# A minibinder against a DUF2188 domain

## The starting design

The target was a DUF2188 domain-containing protein from Pseudomonadaceae, and the binder was a 93-residue minibinder. All structures and binding outcomes here were computed, and none was confirmed by experiment.

Target sequence: MQNYHIVPTDTGWEFKEEHGDRALLKASTKDAIVHQAAQYLDGKTGSVKIHTSDGRIEEERTYPRSADPAQSKG

Starting binder: LERLENRIFDMLKHMPVIRRLFSFVLSVREERDGYTITINLALRADANVPLPRKYWRRIIRVRVREQDEDAIVRAVRRRVEGYARRVLRALNQ

Predicted structure:
């Protein structure tokens, strides 16, 4: 299972692999990167730890999303 | 790759229409002979403008066979500016 993070940066937000050197996606807003990370993981398995703007882990989402009917794998 | 990505991100953050009205997600993928740049634009919730829904989201994909960063940034800018002009035109209707 791949582990990912959505983290704040000085200029916006990044989606990256837990042990990756480089962001897979960069975004100007949190909502935008959360949405696009979900699209990146469509049809894949993984876990995304979503951080607050001050850096703390706020939420973890697993994919495919079997427990969330509105976010069921596409 | 990171330098090109940062240049494009910074450009997008400072483009007037994009900065004022949109959030964006950027990805840059290296290819065998160039790059694929993907920009997802979404109208910000706080934009408060009468923009028709067909302009609320846009995927701009630029595939270039180019290694010159200045040329790549110019190509991306041109594509995004084209969309920005369409948005401004729609707001004036």

The binder's first strand paired with a target strand, through backbone hydrogen bonds from binder Phe24 to target Ser28 and from binder Leu26 to target Lys26. Between them, binder Val25 nestled against the target's Leu25, Ala27, Ala32 and Gln36. Binder Ser23 rested on target Thr29, and Asn40, on the binder's second strand, on target Gln36.

The binder's first helix lay alongside. Its Phe9 covered the target's Thr11, Lys26 and Ala27, its Glu5 and Asn6 made polar contacts with Lys26, and its Lys13 hydrogen-bonded to the Thr11 backbone. At the binder's N-terminus, Leu1 leaned on target Arg22.

Each mutant was built on the best design so far, called the baseline, and compared with it. All swaps were in the binder.

## The paired strand and its flanks

Carrying Arg44 to Leu, the first mutant was predicted to bind more strongly than the starting design. In this loop, arginine had made no lasting target contact, and leucine only grazed target Thr29, so the contacts did little to explain the gain. Leu44 entered the baseline.

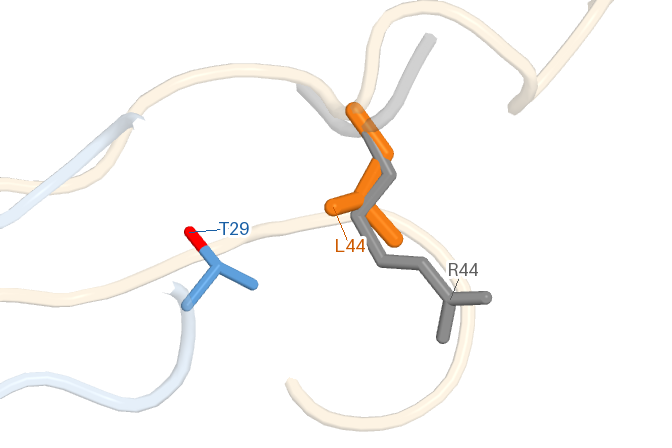
Arg44 to Leu near target Thr29, with the old side chain in gray, the new one in orange and target residues in blue. In every panel, a dashed line is a polar contact in that particular model; the description keeps to bonds found in a majority of the models.

Phe24 to Asn with Asn40 to Tyr was evaluated next, and the prediction was strongly unfavorable. Asn24 kept the hydrogen bonds to target Ser28 but lost the ring's packing against it, while Tyr40 still touched target Gln36. Binder Glu5 also lost its salt bridge to target Lys26. Strand pairing alone was apparently not enough, though either swap could have been responsible.

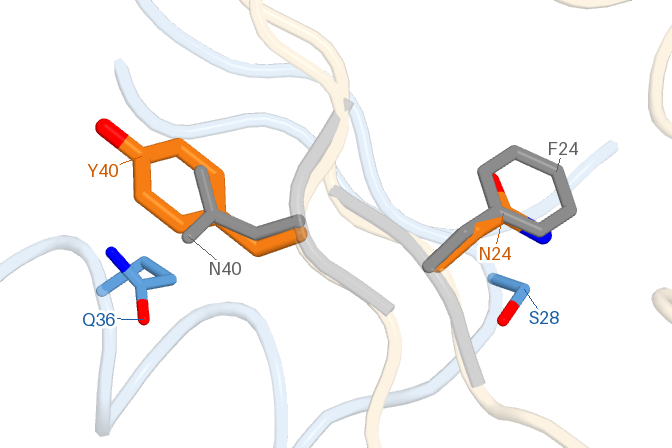
Phe24 to Asn and Asn40 to Tyr, with target Ser28 and Gln36.

Introduced alone, Phe9 to Glu was a large setback for predicted binding. The mutant could not be placed reliably on the target. The ring had covered the small nonpolar surfaces of target Thr11 and Ala27 as well as Lys26, and a carboxylate probably suited that sheltered spot poorly, even beside a lysine.

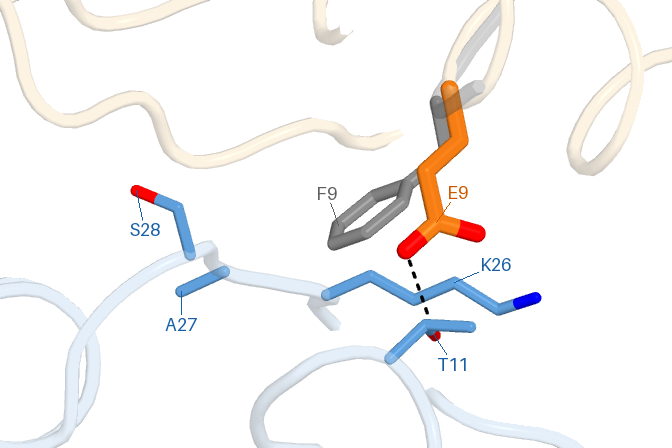
Phe9 to Glu, with target Thr11, Lys26, Ala27 and Ser28.

A mutant combining Asn6 to Gln, Phe24 to Thr, Leu26 to Met and Arg57 to Trp likely engaged the target far more weakly. No trustworthy binding arrangement emerged. Both residues that paired with the target's backbone had changed, along with a hydrogen-bond partner of target Lys26, so the cause could not be singled out.

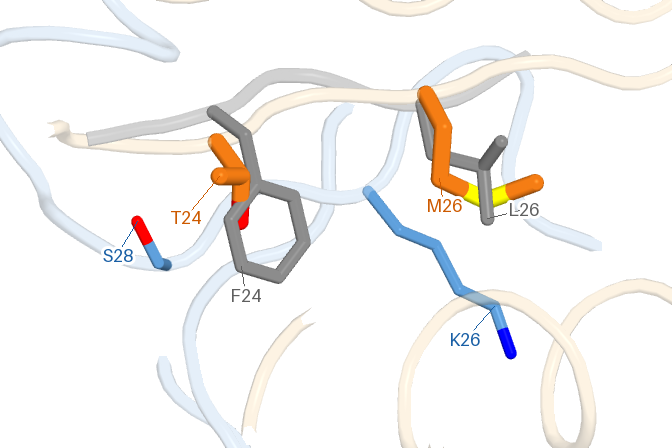
Phe24 to Thr and Leu26 to Met, laid onto the baseline's pose, with target Lys26 and Ser28.

With Phe22 to Tyr and Phe24 to Met in place, modelled binding was much weaker than the baseline's. Position 22 brushed target Ser28 either way. Met24 preserved the hydrogen bonds to Ser28 without packing on it, and the salt bridge from binder Glu5 to target Lys26 disappeared. A flexible hydrophobic chain seemed a poor substitute for the flat ring.

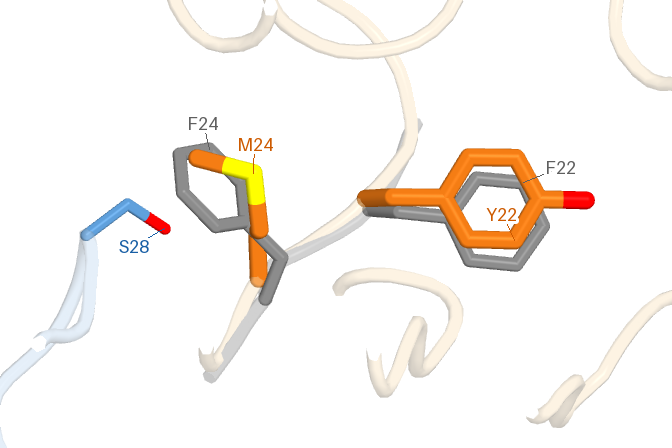
Phe24 to Met and Phe22 to Tyr, with target Ser28.

## The rim and the strand edge

Carrying Glu5 to Gln, Ser23 to Ala, Ile39 to Val and Leu44 to Arg, the binder probably bound about as well as the baseline, which was retained. Glu5 had bridged to target Arg22 and Lys26. Gln5 instead hydrogen-bonded to the backbone of target Ala23 and still lay against Lys26, although binder Asn6 lost its bond to that lysine. Ala23 in the binder sat on target Thr29 as serine had, while Val39 and Arg44 made no persistent contact. Since this mutant undid the Leu44 gain, the other swaps may together have offset a loss.

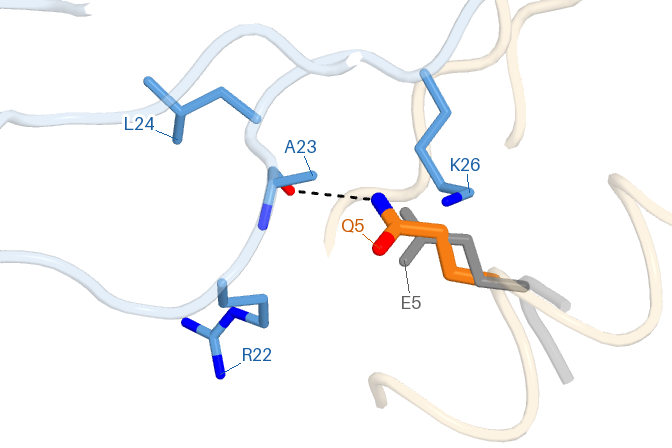
Glu5 to Gln, with target Arg22, Ala23, Leu24 and Lys26.

For Phe24 to Trp, Leu26 to Phe, Leu44 to Met and Arg57 to Gln together, the computed verdict was heavily unfavorable. Trp24 added packing on target Ala27, and Phe26 on target Lys26, while positions 44 and 57 lost faint contacts. On the binder's helix, Asn6 and Phe9 lost Lys26, and Lys13 lost target Thr11. The bulkier strand may have nudged the helix away.

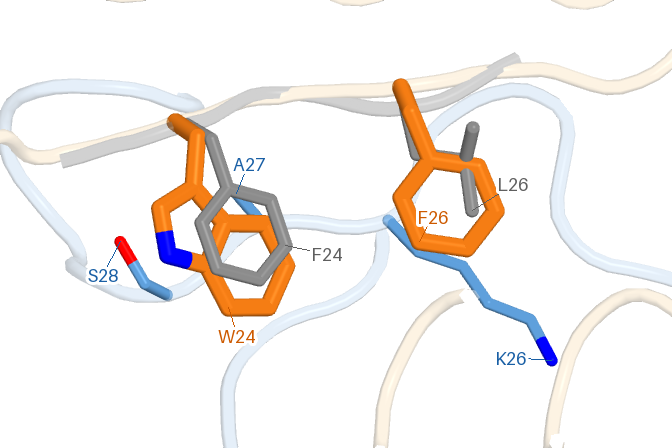
Phe24 to Trp and Leu26 to Phe, with target Lys26, Ala27 and Ser28.

Introducing Phe24 to His with Asn40 to Leu set predicted binding back sharply. The complex could not be modelled with confidence. Histidine offered target Ser28 a smaller, more polar ring, and leucine removed the amide beside target Gln36, but this mutant alone could not separate the effects.

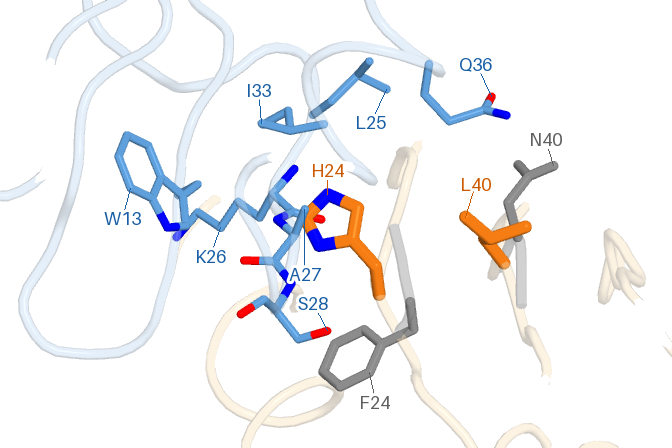
Phe24 to His and Asn40 to Leu, laid onto the baseline's pose, with target residues including Ala27, Ser28 and Gln36.

With Leu1 to Phe and Arg57 to Trp, engagement with the target likely fell a long way. Phe1 leaned on target Arg22 as leucine had, and Trp57, on the binder's third strand, gave up only a glancing contact with target His35. These small differences did not account for the drop.

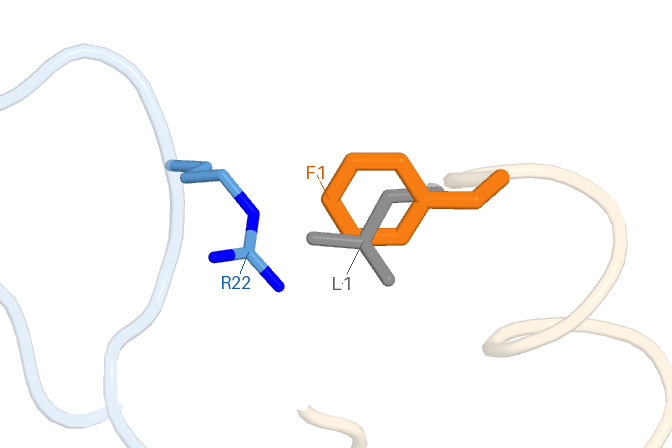
Leu1 to Phe, with target Arg22.

With only Asn40 to Leu in place, predicted binding was weaker than the baseline's. Both side chains lay against target Gln36, so the small polar amide may simply have been the better neighbor for a glutamine. The loss was milder than when Phe24 to His accompanied it, suggesting that the histidine had carried its own cost.

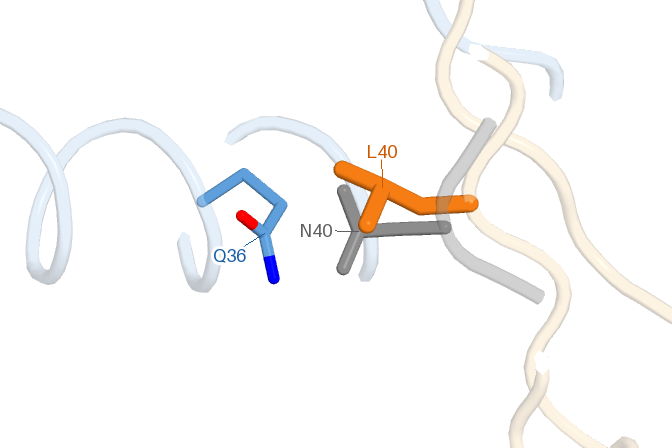
Asn40 to Leu, with target Gln36.

## The first helix and first strand

Carrying Leu1 to Ile, Asn6 to Asp, Phe9 to Leu and Ser27 to Lys, the binder was probably far weaker than the baseline. Ile1 stayed on target Arg22, Asp6 formed a salt bridge with target Lys26, and Lys27 settled against target Leu25. Leu9, however, reached only Lys26, leaving target Thr11 and Ala27. That lost coverage was the likeliest cause, in keeping with the Glu9 result.

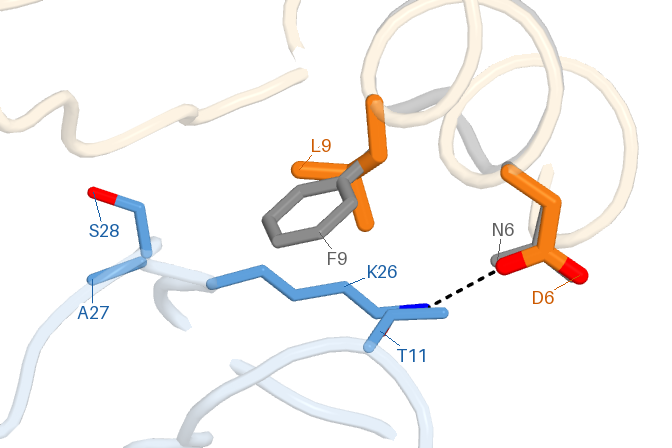
Phe9 to Leu and Asn6 to Asp, with target Thr11, Lys26, Ala27 and Ser28.

Leu26 to Ala was assessed together with Leu44 to Phe, and the prediction was very unfavorable. The binder found no dependable position on the target. Leu26 had contacted target Lys26 through its backbone, which alanine could also supply, so its side chain may have supported the binder's own structure. Phe44 could also have contributed.

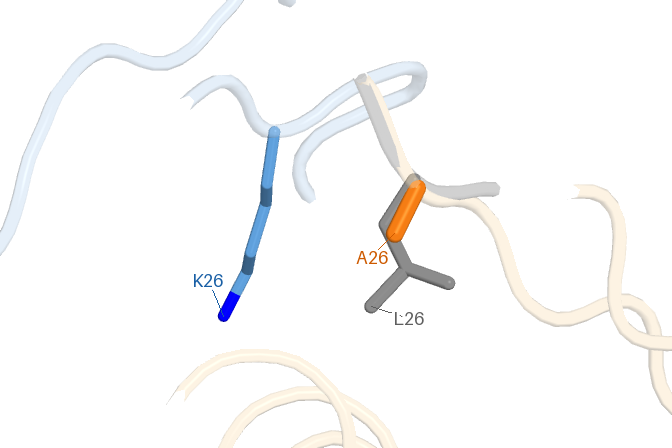
Leu26 to Ala, with target Lys26.

Introduced together, Glu2 to Ser and Phe22 to Trp were neutral for predicted binding and were not kept. Ser2 began to graze target Arg22, Trp22 lost a light touch on target Ser28, and binder Arg57 came to rest on target His35. Binder Glu5 lost its salt bridge to target Lys26, which suggested that this bridge was dispensable.

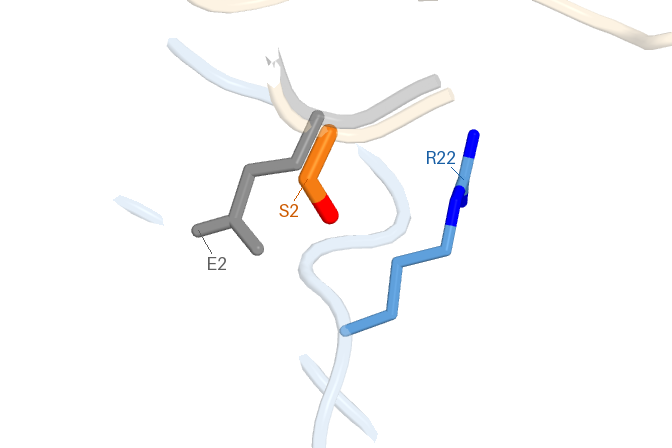
Glu2 to Ser, with target Arg22.

The mutant with Asn6 to Glu, Phe24 to Leu, Val25 to Phe and Asn40 to Leu likely lost much of its hold on the target. No credible complex was obtained. It removed the ring from target Ser28, put a large one where valine had fitted against the target's helix, and included the already unfavorable Leu40.

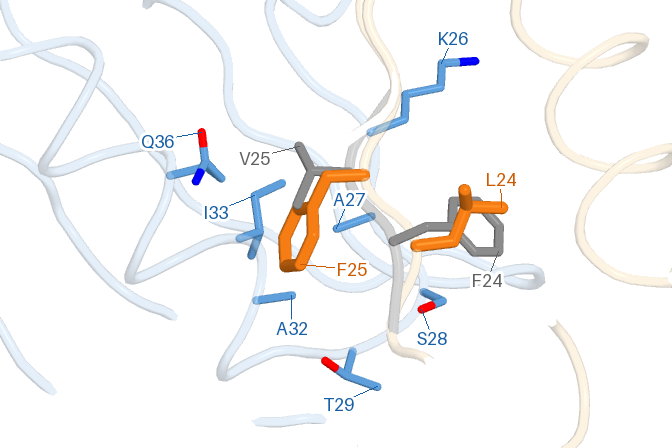
Val25 to Phe and Phe24 to Leu, laid onto the baseline's pose, with target residues including Ala27, Ser28, Ala32 and Gln36.

With Ser23 to Tyr and Phe24 to Tyr in place, computed binding fell far below the baseline's. The binder's placement was again uncertain. Tyrosine may have been too large for serine's spot against target Thr29, or the added hydroxyl at position 24 may have been unwelcome near target Ser28.

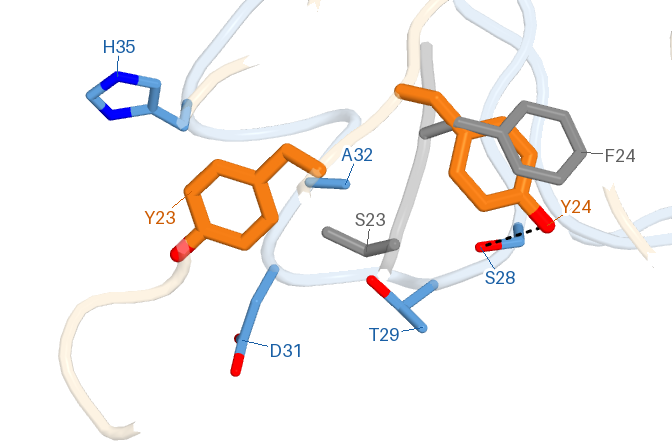
Phe24 to Tyr and Ser23 to Tyr, with target Ser28, Thr29, Asp31, Ala32 and His35.

## Around the target's Leu25 and Lys26

Carrying Glu5 to Gln and Asn6 to Asp, the binder was probably stronger than the baseline. Gln5 again traded its salt bridges for a hydrogen bond to the backbone of target Ala23, while Asp6 turned a hydrogen bond with target Lys26 into a salt bridge. Moving the negative charge along by one residue plausibly served both partners, though neither swap was tested alone. Both joined the baseline.

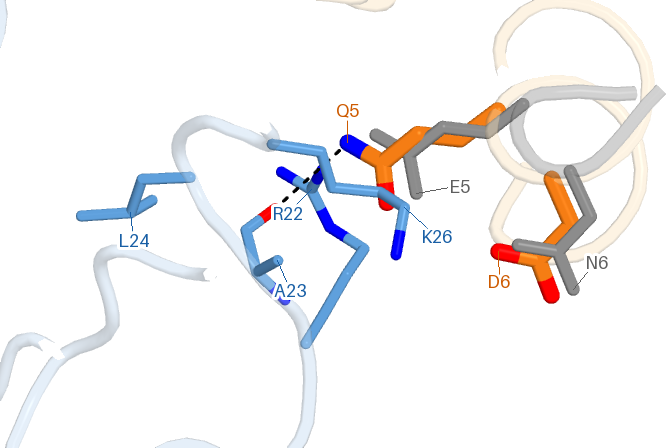
Glu5 to Gln and Asn6 to Asp, with target Arg22, Ala23, Leu24 and Lys26.

Ile8 to Leu, Arg19 to Lys, Ser23 to Ala and Ser27 to Gln were evaluated as a set, and the prediction was favorable. Positions 8 and 19 had no regular target contact before or after, and Ala23 kept serine's place on target Thr29. Gln27 packed on target Leu25, which serine had only brushed. Its longer chain may have helped, but Lys27 had made that contact in a much weaker mutant, so the credit stayed shared. All four swaps were carried forward.

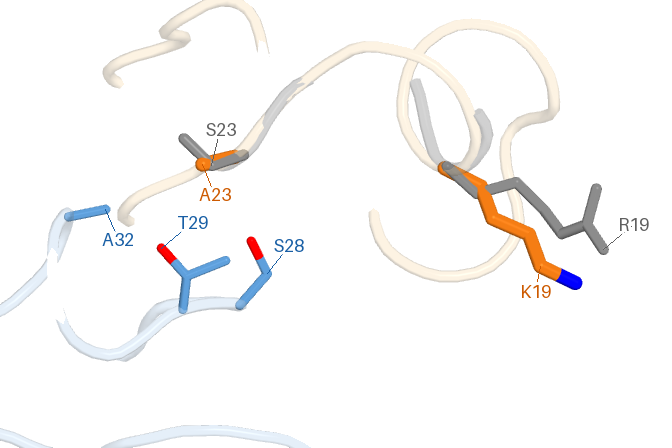
Ser23 to Ala and Arg19 to Lys, with target Ser28, Thr29 and Ala32.

Introducing Phe9 to Leu, Val25 to Pro, Leu44 to Phe and Arg57 to Lys was a severe setback for predicted binding. The model gave no reliable docking. Proline lacks a backbone NH and tends to distort strands, so it may have disrupted the pairing, while Leu9 had previously covered less of the target than phenylalanine.

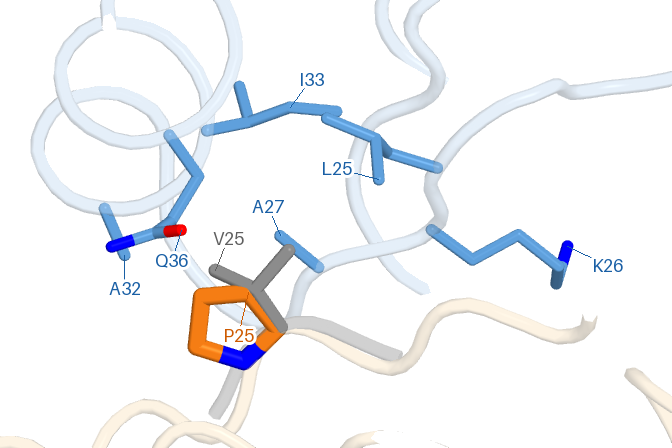
Val25 to Pro, laid onto the baseline's pose, with target Leu25, Lys26, Ala27, Ala32, Ile33 and Gln36.

With Val25 to Phe alone, engagement with the target likely faded greatly. The ring still touched target Leu25 and Gln36 but lost Ala27 and Ala32, and binder Asn40 came away from Gln36. The hollow over those alanines appeared to fit valine and to be too shallow for phenylalanine.

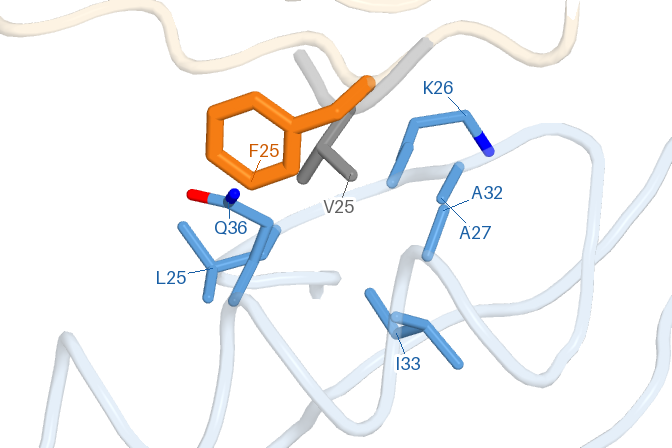
Val25 to Phe, with target Leu25, Lys26, Ala27, Ala32, Ile33 and Gln36.

## What the target wants

The best design combined Gln5, Asp6, Leu8, Lys19, Ala23, Gln27 and Leu44. It had a confidently modelled interface and was predicted to bind far better than the starting design.

Final binder: LERLQDRLFDMLKHMPVIKRLFAFVLQVREERDGYTITINLALLADANVPLPRKYWRRIIRVRVREQDEDAIVRAVRRRVEGYARRVLRALNQ

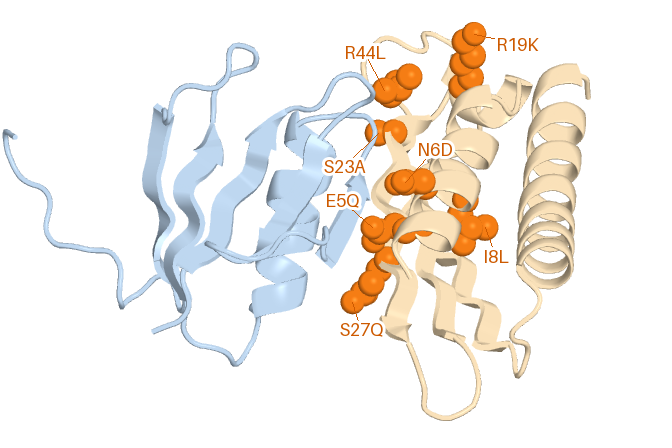
The whole final complex, with the target in pale blue, the binder in pale orange and the side chains that differ from the start as orange spheres.

The predictions favored a binder strand paired with target Lys26 and Ser28, with a compact valine at binder position 25 filling the hollow between the target's strand and helix. They favored phenylalanine at position 9, over target Thr11 and Ala27, and at position 24, against target Ser28. Every mutant that replaced Phe24 or Leu26 fared far worse, although each carried other swaps too.

Around that core, the predictions favored a small binder residue at 23, asparagine at 40 and leucine at 44. Gln27 and the Gln5 and Asp6 pair arrived in favorable combinations, though the Asp6 salt bridge was not among the final model's contacts. The predictions argued against a charged or smaller side chain at 9, a ring at 25, leucine at 40, and added bulk on the strand that costs the helix its contacts.